# Changing a nanobody against ribosomal protein uS15c

The target is small ribosomal subunit protein uS15c from Mesangiospermae.

Target sequence: MKKNSVISQEEKKGSAAFQVFGFTNKIRRLSAHLELHKKDYSSQRGLRKILGKRQRLLAYFSKKNRVRYKELINQLNIREIKR

Starting nanobody, numbered sequentially along the chain: QVQLQESGGGLVQPGGSLRLSCAASGSIGRILSMGWYRQAPGKQREQVATINIFGDTRYADSVKGRFTISRDNAKNTVYLQMNSLKPEDTAVYYCNAAFFSESDDLSRSWGQGTQVTVSS

Every structure and every effect on binding described here is a computed prediction, not a measurement.

## Ser103 to Tyr

How does the starting nanobody fare when Ser103 to Tyr puts an aromatic ring in CDR3?

Prediction: The mutant scores far below the starting design. Ser103 only grazes the target's Glu11, and with tyrosine there the nanobody has no reliable modelled placement. So slight a contact does not explain the drop, though the ring may disturb the loop's shape. The starting design remains the running best.

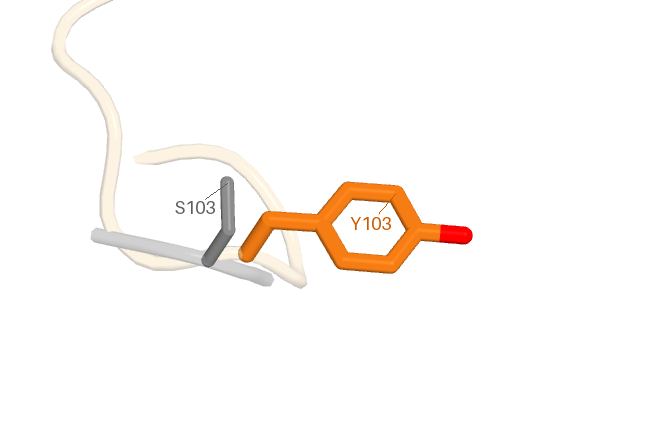
Ser103 to Tyr laid onto the earlier pose, with the old side chain gray and the new one orange; target residues, blue in these close-ups, are too distant to be drawn. In every panel, a dashed line is a polar contact in that particular model; some don't hold up in repeat predictions, and the text doesn't count them.

## Asp105 to Lys

What follows from reversing a charge in the binder's CDR3 with Asp105 to Lys?

Prediction: This change scores below the running best and is dropped. Asp105 just brushes the target's Arg68, while the lysine mutant yields no dependable pose. A positive charge may be less welcome than a negative one near that arginine, although the original contact is marginal.

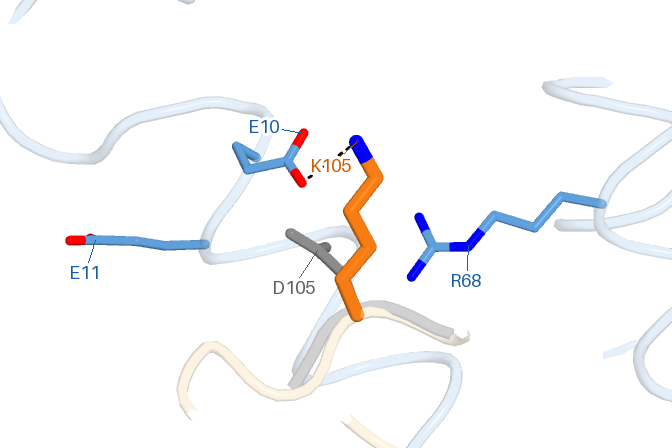
Asp105 to Lys, with the target's Glu10, Glu11 and Arg68.

## Phe54 to Leu

In the binder's CDR2, Phe54 to Leu trades an aromatic side chain for an aliphatic one. How does the mutant compare?

Prediction: It scores far below the running best. Phe54 lies against Thr24, Asn25 and Arg28 on a target helix, and with leucine no convincing complex emerges. A broad, flat ring probably covers this surface in a way that a shorter, branched side chain cannot. Phenylalanine stays.

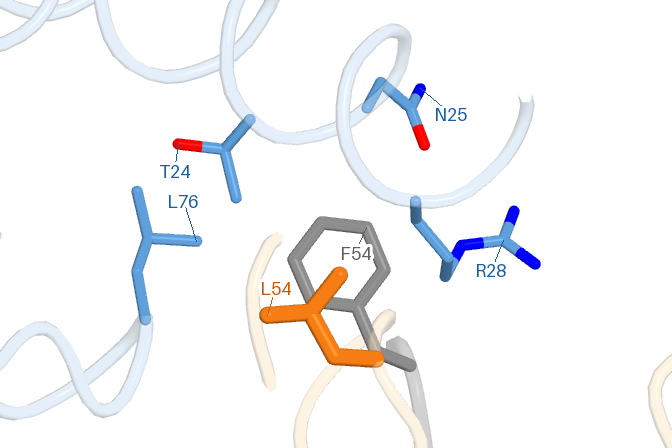
Phe54 to Leu, with the target's Thr24, Asn25, Arg28 and Leu76.

## Leu32 to Ile and Arg58 to Lys

What is the joint effect of Leu32 to Ile in CDR1 and Arg58 to Lys in CDR2?

Prediction: Together they score above the starting design, and this mutant becomes the running best. Leu32 rests on the target's Leu76 alone, whereas Ile32 also reaches Phe21 and Gln75. The binder's neighboring Ser33 now nestles against Gln75 as well.

Arg58 lies against the target's Asn74 and hydrogen bonds to both Asn74 and Asn77. Lys58 concentrates on Asn74, bonding to its side chain and backbone. Broader packing or better placed hydrogen bonds could account for the gain, but neither change is tested alone.

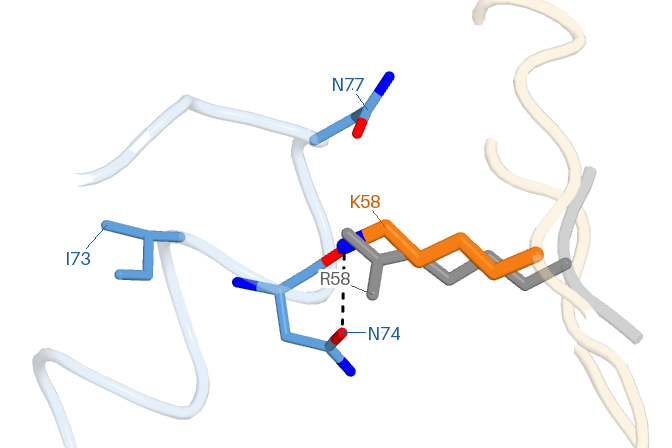
Arg58 to Lys, with the target's Ile73, Asn74 and Asn77.

## Phe54 to Leu, with Ile32 and Lys58

What does Phe54 to Leu do now that the binder carries Ile32 and Lys58?

Prediction: Once more the mutant scores far below the running best and is discarded. The ring's packing on the target's Thr24, Asn25 and Arg28 gives way to an uncertain pose. Seeing this in two backgrounds suggests that the position needs more than hydrophobicity.

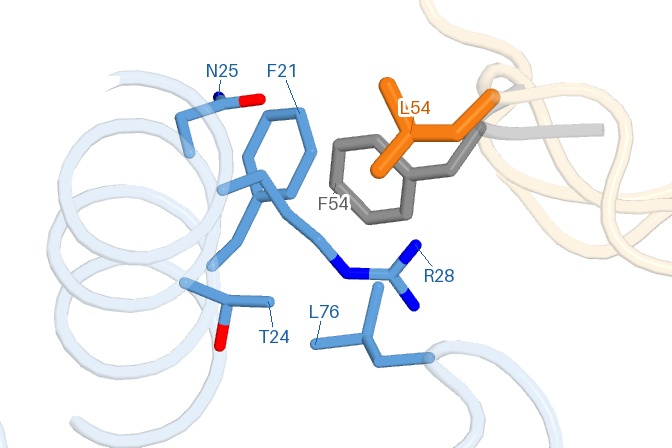
Phe54 to Leu laid onto the earlier pose, with the target's Phe21, Thr24, Asn25, Arg28 and Leu76.

## Ser103 to Leu

Where does Ser103 to Leu, a hydrophobic change in CDR3, leave the binder?

Prediction: The mutant scores about level with the running best, which keeps its serine. Neither side chain makes a lasting contact with the target in this background. The position appears to contribute little directly, and the earlier tyrosine result cannot reflect a dislike of every larger residue.

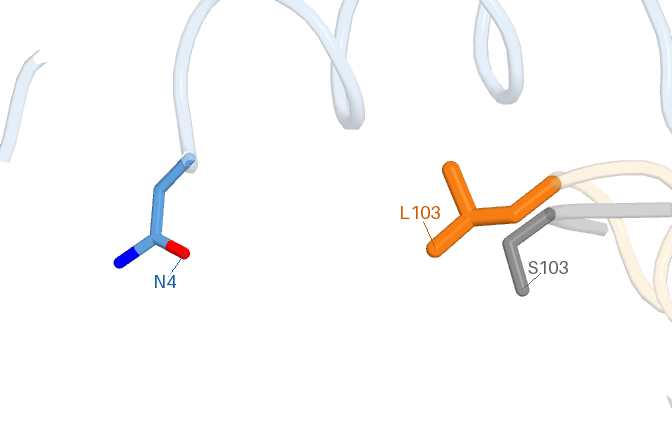
Ser103 to Leu, with the target's Asn4.

## Phe100 to Leu

What happens when Phe100 to Leu removes a ring from the binder's CDR3?

Prediction: The result scores far below the running best, so Phe100 is retained. Both side chains touch Ala17, Phe18 and Phe21, a hydrophobic patch on the target, so the contacts alone do not explain the loss. Phenylalanine plausibly fills the patch more fully and interacts better with its two aromatic rings.

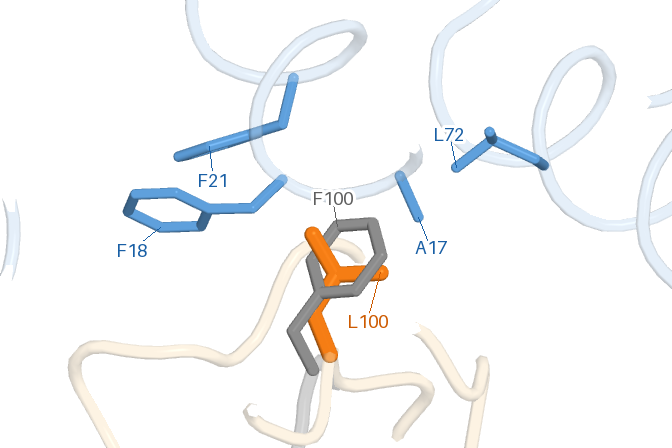
Phe100 to Leu, with the old binder laid onto the new pose and the target's Ala17, Phe18, Phe21 and Leu72.

## Phe100 to Asn

How does a small polar side chain fare at the same site, in Phe100 to Asn?

Prediction: Asparagine scores below the running best and is not kept. It touches the target's Phe18 and hydrogen bonds to that residue's backbone, but gives up Ala17 and Phe21. The binder's Asp104 also loses its packing on Phe18 and its backbone hydrogen bond to Ser15. The new bond seems a poor trade for the ring's coverage and the neighboring contacts.

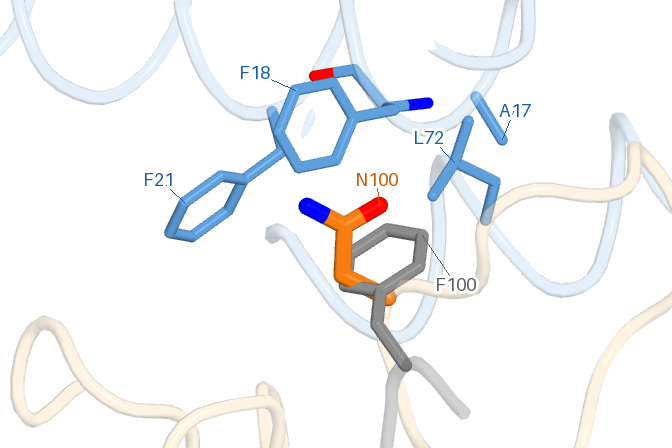
Phe100 to Asn, with the target's Ala17, Phe18, Phe21 and Leu72.

## Phe54 to Tyr

Phe54 to Tyr adds a hydroxyl to the ring in CDR2. What is the effect?

Prediction: The mutant scores above the running best and takes its place. Tyr54 preserves the packing against the target's Thr24, Asn25 and Arg28 and adds a hydrogen bond to Asn25. Tyrosine likely suits this fairly polar stretch of helix because it offers both a flat surface and a bonding partner.

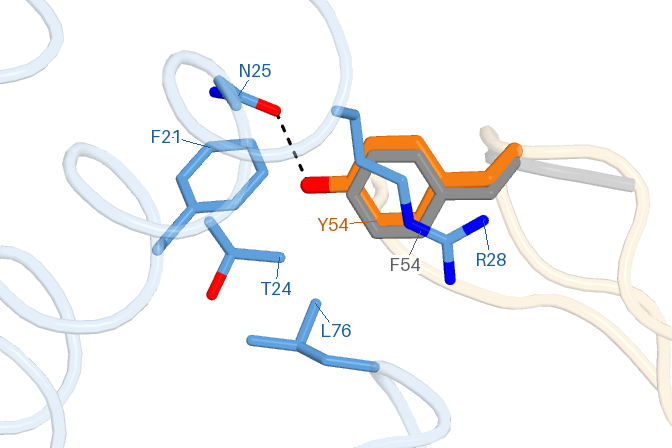
Phe54 to Tyr, with the old binder laid onto the new pose and the target's Phe21, Thr24, Asn25, Arg28 and Leu76.

## Arg108 to Phe

What comes of Arg108 to Phe, which replaces a charge in CDR3 with an aromatic ring?

Prediction: Phenylalanine scores above the running best and is carried forward. Arg108 forms a salt bridge with the target's Glu71, while Phe108 lies across both Glu71 and Gln75, one helical turn apart. These polar side chains have methylene groups on which a ring can rest. That packing may be worth more than a salt bridge that has to compete with water.

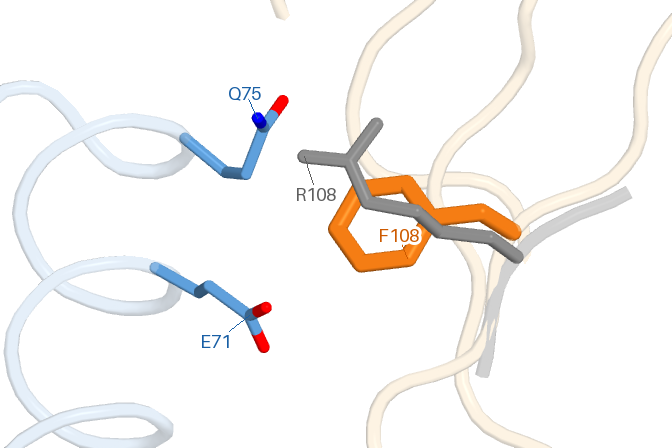
Arg108 to Phe, with the target's Glu71 and Gln75.

## Leu106 to Asp and Phe108 to Asn

How does the binder respond to two polar changes in CDR3, Leu106 to Asp and Phe108 to Asn?

Prediction: The pair scores far below the running best, and neither is adopted. Leu106 sits against the target's Glu71 and Leu72, but Asp106 holds no stable contact. Asn108 only skims Gln75, where Phe108 covers both it and Glu71.

The whole nanobody shifts. Its Ile32 leaves Phe21, its Ser33 loses the hydrogen bond to Gln75, and its Asp104 leaves Gly14 and picks up Arg68. Lost hydrophobic packing is a likely cause, perhaps with repulsion between Asp106 and Glu71, but the two changes cannot be separated.

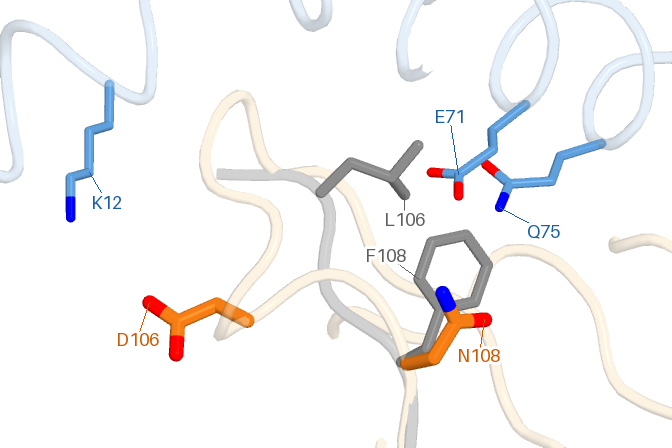
Leu106 to Asp and Phe108 to Asn, with the old binder laid onto the new pose and the target's Lys12, Glu71 and Gln75.

## Asn52 to Tyr

What does Asn52 to Tyr, a larger side chain in CDR2, do to the design?

Prediction: It scores far below the running best, which keeps Asn52. The asparagine hydrogen bonds to the backbone of the target's Gln75, and the tyrosine mutant settles into no trustworthy pose. A bulky ring probably cannot reproduce that short-range bond and may crowd the interface.

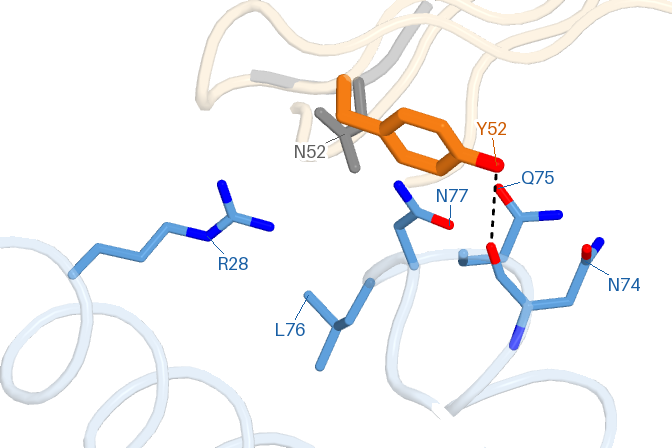
Asn52 to Tyr, with the target's Arg28, Asn74, Gln75, Leu76 and Asn77.

## Phe100 to Leu, with Tyr54 and Phe108

How does Phe100 to Leu fare in a binder that now has Tyr54 and Phe108?

Prediction: The mutant scores below the running best, by a smaller margin than before, and is set aside. Like phenylalanine, leucine still meets the target's Ala17, Phe18 and Phe21. The added contacts elsewhere may cushion the change, but the ring still appears to fit better.

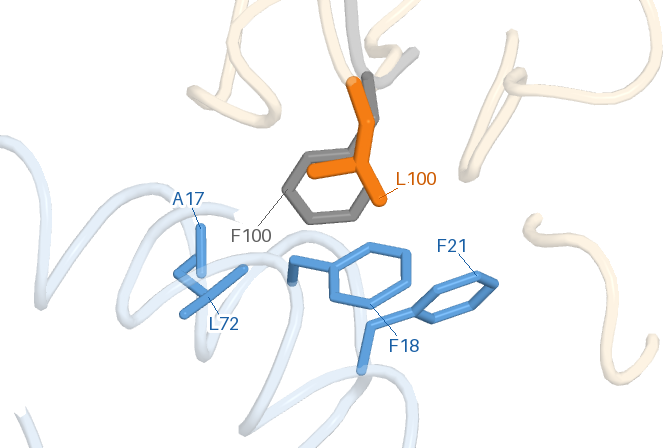
Phe100 to Leu, with the target's Ala17, Phe18, Phe21 and Leu72.

## Met34 to Arg and Phe100 to Leu

What results when Met34 to Arg in CDR1 accompanies Phe100 to Leu?

Prediction: This combination also scores below the running best and is not taken up. Neither Met34 nor Arg34 consistently touches the target, and Leu100 keeps the same three partners as Phe100. The binder's Gln47 gains a hydrogen bond to Asn74 and its Lys58 leans on Asn77, while its Ile32 loses Gln75 and its Asp104 loses Gly14. Leu100 alone gives a similar outcome, so Arg34 shows no clear effect of its own.

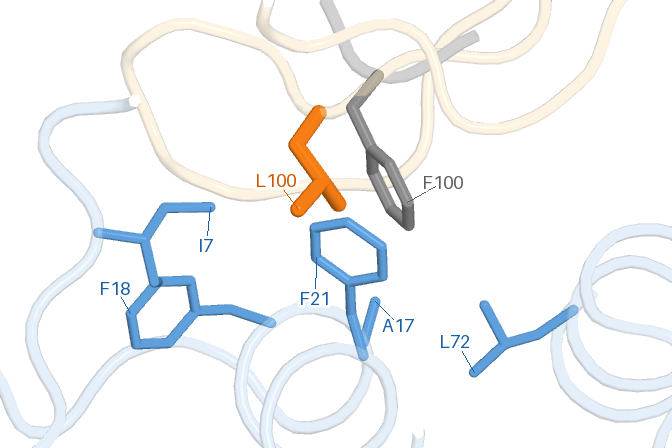
Phe100 to Leu in the double mutant, with the target's Ile7, Ala17, Phe18, Phe21 and Leu72.

## Tyr54 to Thr

Tyr54 to Thr places a hydroxyl on a much shorter side chain in CDR2. How does that compare?

Prediction: Threonine scores far below the running best, so tyrosine stays. Tyr54 covers the target's Thr24, Asn25 and Arg28 and bonds to Asn25, whereas the mutant cannot be placed with confidence. Threonine presumably lacks both the surface to cover the helix and the reach to make that bond.

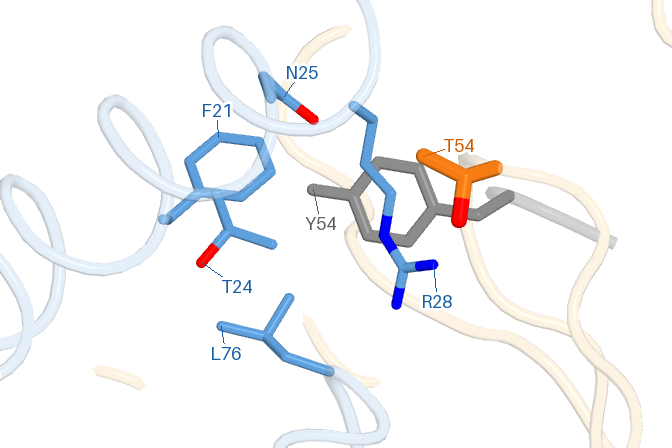
Tyr54 to Thr, with the target's Phe21, Thr24, Asn25, Arg28 and Leu76.

## Tyr54 to Gln

What about Tyr54 to Gln, which offers a flexible side chain with an amide tip?

Prediction: This mutant, too, scores far below the running best and is dropped. Tyrosine's packing and its hydrogen bond to the target's Asn25 are replaced by no reliable pose. Glutamine could in principle bond to Asn25, so its result, alongside those of leucine and threonine, points to the ring as the main requirement.

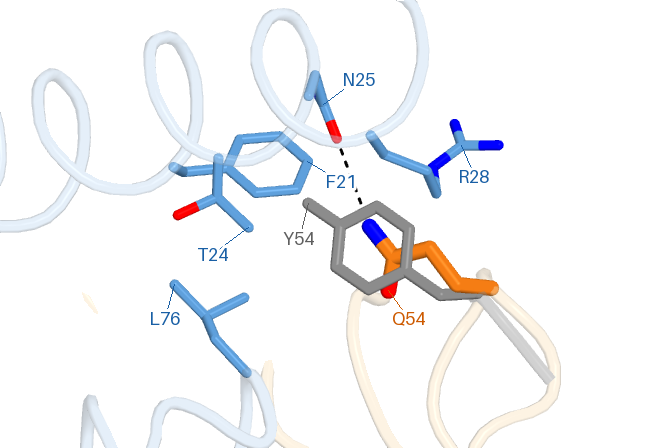
Tyr54 to Gln, with the target's Phe21, Thr24, Asn25, Arg28 and Leu76.

## The resulting design

The best design overall carries Leu32 to Ile, Phe54 to Tyr, Arg58 to Lys and Arg108 to Phe. It scores far above the starting nanobody, and its interface is predicted with confidence.

Final sequence: QVQLQESGGGLVQPGGSLRLSCAASGSIGRIISMGWYRQAPGKQREQVATINIYGDTKYADSVKGRFTISRDNAKNTVYLQMNSLKPEDTAVYYCNAAFFSESDDLSFSWGQGTQVTVSS

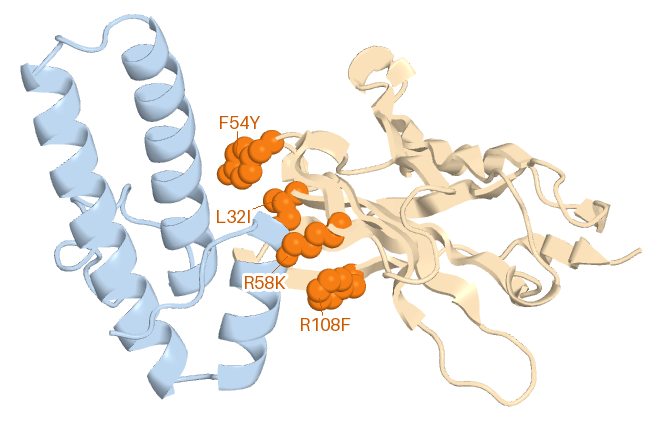
The whole final complex, with the target pale blue, the binder pale orange and the side chains that differ from the start as orange spheres.

## What this target wants from a binder

The predictions favor aromatic rings at three binder positions. Phe100 covers the target's hydrophobic patch of Ala17, Phe18 and Phe21. Tyr54 lies along Thr24, Asn25 and Arg28, with a hydrogen bond to Asn25. Phe108 spans Glu71 and Gln75, where it is preferred to a salt-bridging arginine.

Around the target's Asn74 and Gln75, the predictions favor the binder's compact, polar Asn52 and the pairing of Ile32 with Lys58, supported only as a pair. The binder's Leu106 adds hydrophobic contact with Glu71 and Leu72. Its Ser33, Ile53, Ala98, Asp104 and Asp56, which forms a salt bridge with Arg28, also line the modelled interface but are never varied.

Predicted binding suffers from non-aromatic residues at binder positions 54 and 100, tyrosine at 52 or 103, lysine at 105, and making 106 and 108 small and polar together. Overall, the predictions favor keeping broad packing against the target's helices and adding hydrogen bonds where that packing is preserved.